Improving a minibinder in silico against a bacterial sugar-phosphate phosphatase

The target is D-glycero-alpha-D-manno-heptose-1,7-bisphosphate 7-phosphatase from Alteromonadales, possibly a single domain of it.

Target sequence: MLNKGLFLDRDGVINVDKGYVGNVADFEFMDGIFQLIKQFTKLGFIPIIITNQSGIGRGFYTEETFLKLCEWMNSRFAEHDIAPIPVYFCPHHPTDARGEYLADCQCRKPQPGLFFKAAKDYRVDLSQSIMIGDSLRDLEAAEAAGIPVRLWVTEIKQNQIASSCTHSYNTLSEIDPMTIHPNGVGKNA

Starting binder, a 65-residue minibinder: MSFFEKVKEYVKEKYKDVEILKIIHMMGIDKIYVVLVTPEAWIIIKFYEEDGNLVGEEKYIPKKQ

Every structure and every binding effect described here was computed; none was measured.

1. Trial 1 made one mutation in the starting design, K22M. K22 sat on the binder's first strand, where it formed a salt bridge with the target's E71 and a hydrogen bond to the target's S75. The variant scored far below the starting design, which stayed the best design so far. The binder also settled into a different predicted pose, in which M22 lay against C70 and N74 of the target. A likely reason is charge: methionine has none, so it could not replace the salt bridge with E71.

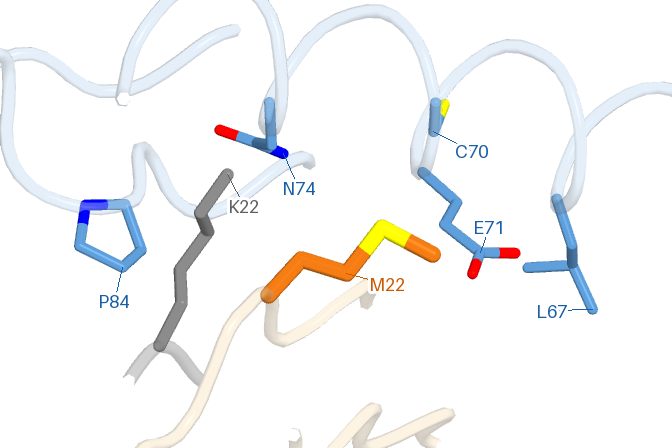
K22M in close-up, with the old side chain in gray, the new one in orange and target residues, including E71 and N74, in blue. Only one of the repeated predictions is pictured each time, with dashes for its possible hydrogen bonds; some don't hold up in repeat predictions, and the text doesn't count them.

2. Trial 2 paired F3Y, on the binder's first helix, with V37K, on its second strand. F3 had no lasting contact with the target, while V37 rested against the target's E71. The pair was computed to be strongly unfavorable, and neither mutation was kept. The model gave no trustworthy placement for the variant, so its contacts cannot be read. Charge alone does not explain the result, since a lysine near E71 might have been expected to help, and the two mutations were not separated.

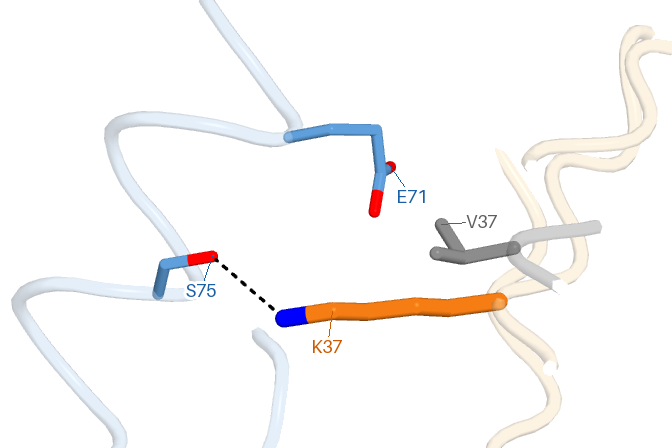
V37K in close-up, beside E71 and S75 of the target.

3. Trial 3 tested K31P, in the loop between the binder's first two strands. K31 had no lasting contact with the target. The mutation was expected to reduce affinity by a large margin, so K31 stayed. The variant's predicted placement was too uncertain to interpret. With no contact to lose, the cause may lie within the binder itself: proline restricts the backbone, which could have disturbed the loop.

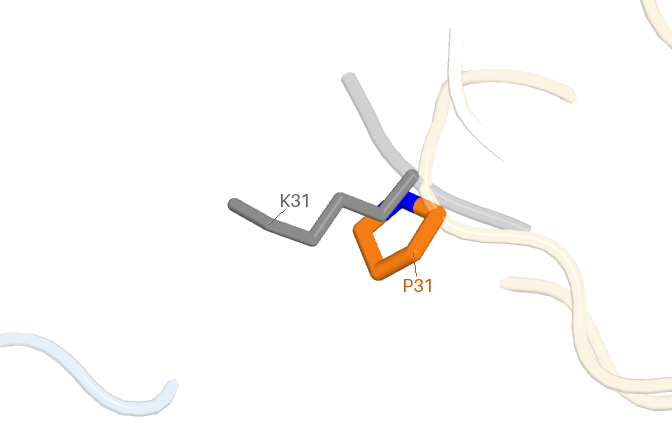
K31P in close-up, with the variant laid onto the earlier design's pose and no target residue near enough to draw.

4. Trial 4 combined M26R, on the first strand, with G28A, in the loop that follows it. M26 nestled against the target's L67, C70 and F89, and G28 only grazed F89, L114 and K117. This variant scored far below the best design so far, which was still the starting design. Again the predicted placement was unreliable, so no new contacts can be described. One plausible reason is that arginine brought a charge to a spot where methionine had met mostly nonpolar side chains, though the share due to G28A is unknown.

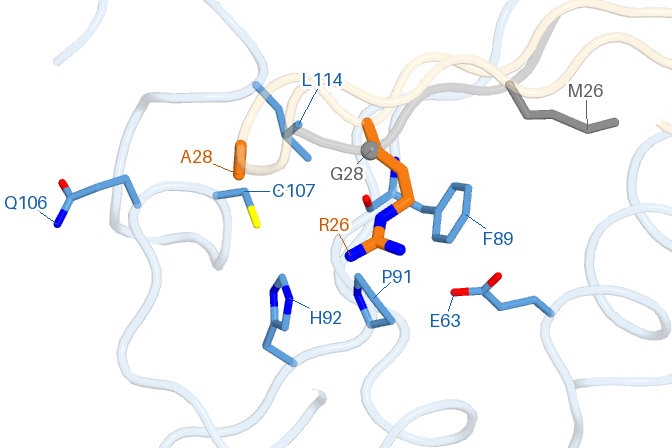
M26R and G28A in close-up, with the variant laid onto the earlier design's pose near F89, C107 and L114 of the target.

5. Trial 5 joined H25M, on the first strand, to V35I, on the second. H25 paired with the target's V87 through backbone hydrogen bonding, and V35 touched the target's E71. The pair was computed to be favorable, and both mutations were carried forward in a new best design. M25 kept the backbone pairing with V87, while I35 touched L67 as well as E71. Elsewhere, the binder's K31 gained a salt bridge with E63, M27 lost its contact with Y122, and K59 lost its packing against E64. The larger isoleucine probably helped to cover L67, but the trial does not show which mutation mattered more.

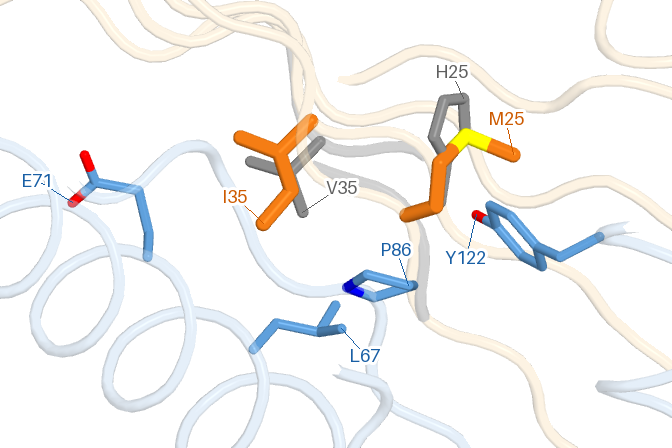
H25M and V35I in close-up, with L67, E71, P86 and Y122 of the target.

6. Trial 6 returned to the first strand with K22R. In the best design so far, K22 was modelled with a hydrogen bond to the target's S75 and a contact with P84, but without its earlier salt bridge to E71. The arginine version was expected to enhance affinity, and it became the best design so far. R22 formed a salt bridge with E71 and lay against S75, A78 and P84. Arginine keeps lysine's positive charge on a larger side chain, which may be why it could serve E71 and its neighbors together.

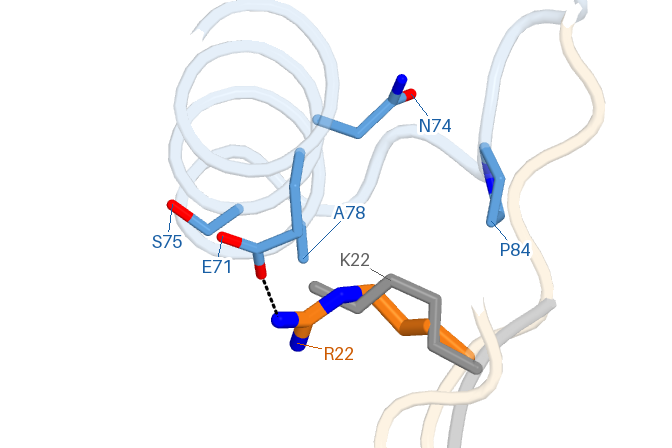
K22R in close-up, with E71, S75, A78 and P84 of the target.

7. Trial 7 introduced G28M, in the loop after the first strand, and I44M, on the third strand. Before the change, G28 made only faint contact with the target's F89 and K117, and I44 only faint contact with L67. The double mutant scored above the best design so far and replaced it, with both mutations retained. M28 now covered F89 and P91, and M44 rested firmly against L67. The binder's I24 also gained P84 and I29 gained K117, while I29 lost H92 and K31 lost its salt bridge with E63. Added nonpolar surface at both sites is a reasonable explanation, though the credit cannot be divided between them.

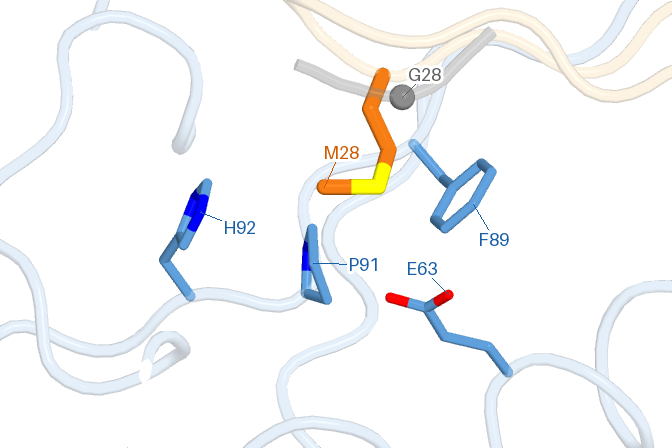
G28M in close-up, near F89, P91 and H92 of the target.

8. Trial 8 made the small trim I61V on the fourth strand. I61 had only a light touch on the target's K68. The variant scored level with the best design so far and was not adopted. V61 had no lasting contact with the target, although M26 gained one with V87. Since so little contact was at stake, a small effect is unsurprising.

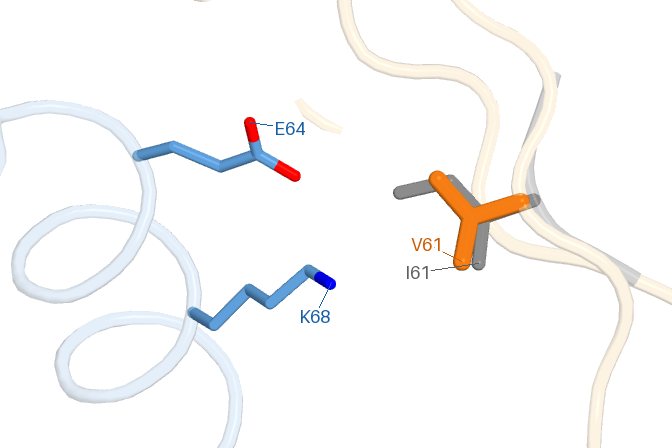
I61V in close-up, near E64 and K68 of the target.

9. Trial 9 changed E5S on the first helix. E5 made no lasting contact with the target. The mutation was computed to be neutral, and the best design so far stayed as it was. S5 made no lasting contact either, which fits a position that takes little direct part in the interface.

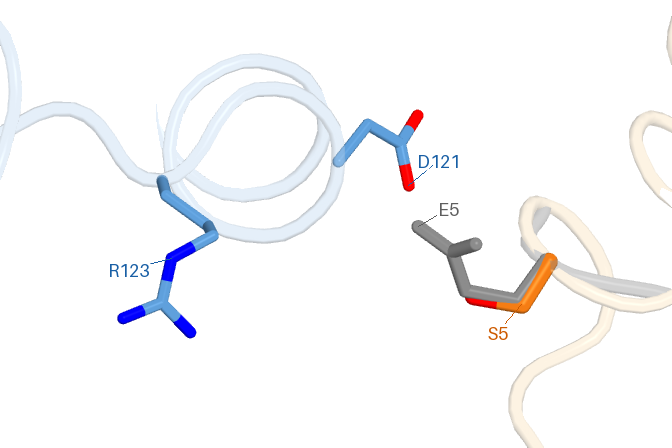
E5S in close-up, with D121 and R123 of the target.

10. Trial 10 combined F4V, on the first helix, with Y33E, on the second strand. F4 lay against the target's D121 and Y122, while Y33 formed a hydrogen bond to E63 and covered L67 and F89. Together the mutations were expected to reduce affinity greatly, and both were dropped. V4 touched only D121. E33 kept L67 but lost F89 and placed its negative charge near that of E63. M26 gained contacts with F66, V87 and F89, and R22 lost P84. Repulsion between E33 and E63 probably contributed, but the smaller side chain at position 4 could also have mattered.

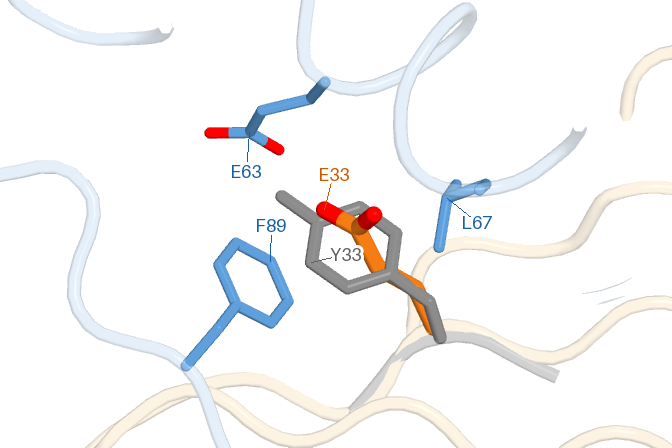
Y33E in close-up, with E63, L67 and F89 of the target.

11. Trial 11 tried I29M in the loop after the first strand. I29 sat against the target's C107 and K117. The result was about even with the best design so far, so isoleucine was kept. M29 held both contacts and added L114. Both side chains are nonpolar and of similar size, which may be why the exchange changed so little.

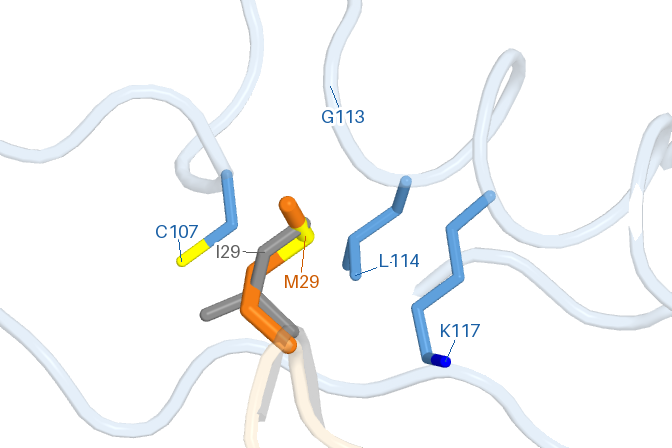
I29M in close-up, with C107, L114 and K117 of the target.

12. Trial 12 put F4K on the first helix together with I35D on the second strand. F4 touched the target's D121 and Y122, and I35 covered L67 and E71. The variant scored far below the best design so far, and neither mutation was kept. K4 still reached D121 and Y122, but D35 lost L67 and stood close to E71. M27 gained P86, while I24 lost P84 and V37 lost E71. Two negative charges facing each other at D35 and E71 offer a likely reason, although the effect of F4K was not isolated.

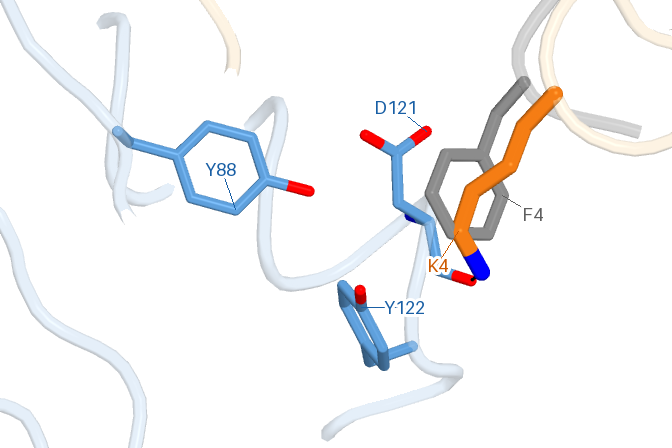
F4K in close-up, with Y88, D121 and Y122 of the target.

13. Trial 13 paired F4L, on the first helix, with I24L, on the first strand. F4 again lay against the target's D121 and Y122, and I24 touched E71, N74 and P84. The pair was computed to be strongly unfavorable, leaving the best design so far unchanged. L4 kept both of its neighbors, while L24 exchanged P84 for C70. M26 gained V87, and M27 gained Y122 but lost K117. These modest shifts do not account for so large a drop, and the trial cannot say which leucine was responsible.

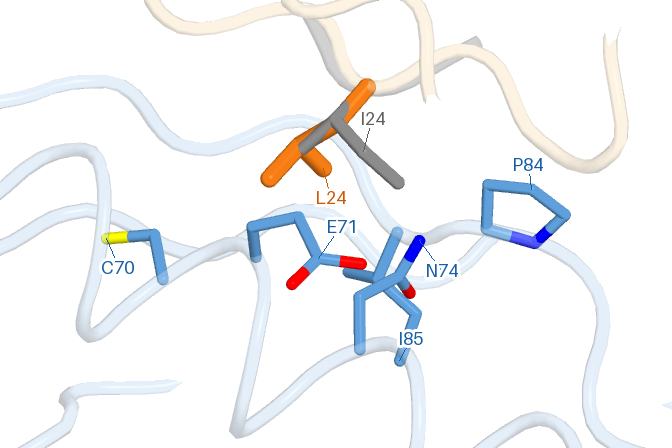
I24L in close-up, with C70, E71, N74 and P84 of the target.

14. Trial 14 tested M28D, at the loop position previously changed from glycine. M28 covered the target's F89 and P91. The outcome was a near tie with the best design so far, so M28 remained. D28 kept F89, lost P91 and brought a negative charge near E63; M26 gained V87, and I29 lost K117. Those changes might suggest a penalty, but the prediction showed no clear one, and the contacts do not explain why.

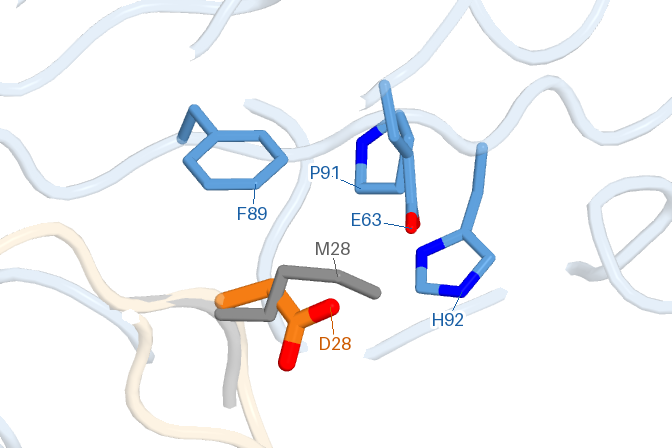
M28D in close-up, with E63, F89, P91 and H92 of the target.

15. Trial 15 exchanged I29L in the same loop. I29 touched the target's C107 and K117. This mutation was computed to make little difference, and it was not carried forward. L29 kept those contacts and added Q106 and L114, while M27 gained P86 and M44 gained E64. Leucine is as nonpolar as isoleucine and equal to it in size, which fits the similar result, although the extra contacts brought no clear gain.

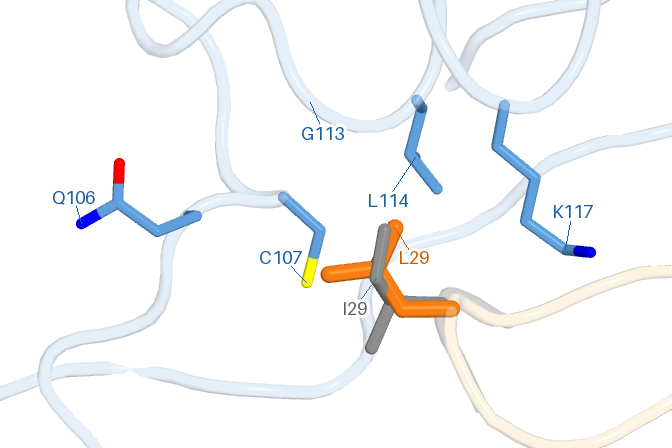
I29L in close-up, with Q106, C107, L114 and K117 of the target.

16. Trial 16 combined M26N, on the first strand, with E49M, on the third. M26 lay against the target's L67 and C70, and E49 had no lasting contact with the target. The double mutant was expected to reduce affinity by a wide margin, and both mutations were discarded. Its predicted placement was not dependable enough to list contacts. Replacing a nonpolar side chain with polar asparagine beside L67 is a plausible cause, but E49M was not tested alone.

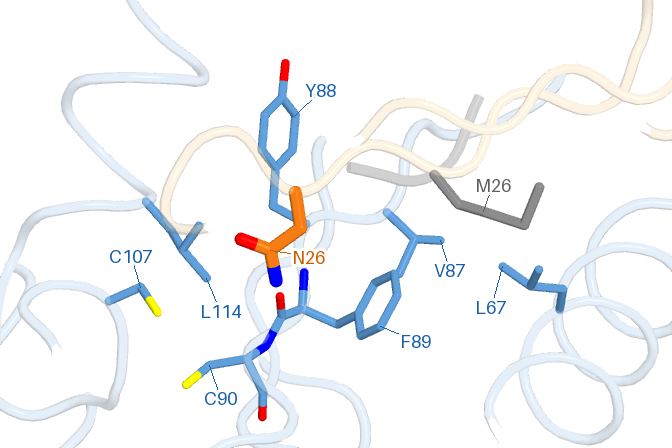
M26N in close-up, with the variant laid onto the earlier design's pose near L67, V87 and F89 of the target.

The overall best was the design from trial 7, which carries K22R, H25M, G28M, V35I and I44M. It scored far above the starting design, and its interface was modelled with confidence.

Final binder sequence: MSFFEKVKEYVKEKYKDVEILRIIMMMMIDKIYVILVTPEAWIMIKFYEEDGNLVGEEKYIPKKQ

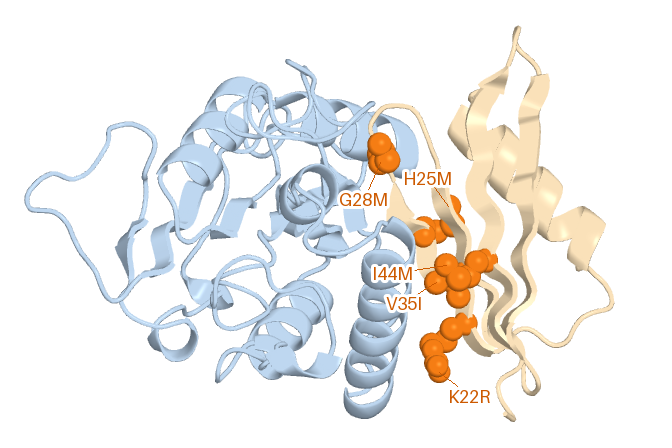
The whole final complex, with the target in pale blue, the binder in pale orange and the side chains that differ from the start as orange spheres.

What the predictions favor on this target is a nonpolar binder surface edged with well-placed charge. The clearest single position is 22, which faces the target's E71. A positive side chain suited it, with arginine ahead of lysine, while uncharged methionine fared far worse.

Around the target's L67, C70 and F89, the predictions favor nonpolar side chains. Methionine at 26 outlasted arginine and asparagine, though each was tested alongside another mutation. Isoleucine at 35 and methionine at 44 both touch L67 and arrived in favorable pairs, so their separate shares are unknown. Y33 combines aromatic surface with a hydrogen bond to E63 and seems worth keeping. At 25, methionine preserved the backbone pairing with V87, but its own benefit was not isolated.

Some positions look more forgiving. Position 29 accepted isoleucine, methionine or leucine about equally. At 28, methionine came in with a favorable pair, yet aspartate later did about as well, so its nonpolar contacts may not be essential. Small changes at 5 and 61 mattered little.

The main thing to avoid is negative charge near E63 or E71: glutamate at 33 and aspartate at 35 each appeared in a strongly unfavorable pair, although aspartate at 28 was tolerated. Proline at 31 is also best avoided, despite that residue's lack of lasting contact at the start. F4 deserves caution, since valine, lysine and leucine there all belonged to pairs that fared far worse, but no trial tested position 4 alone.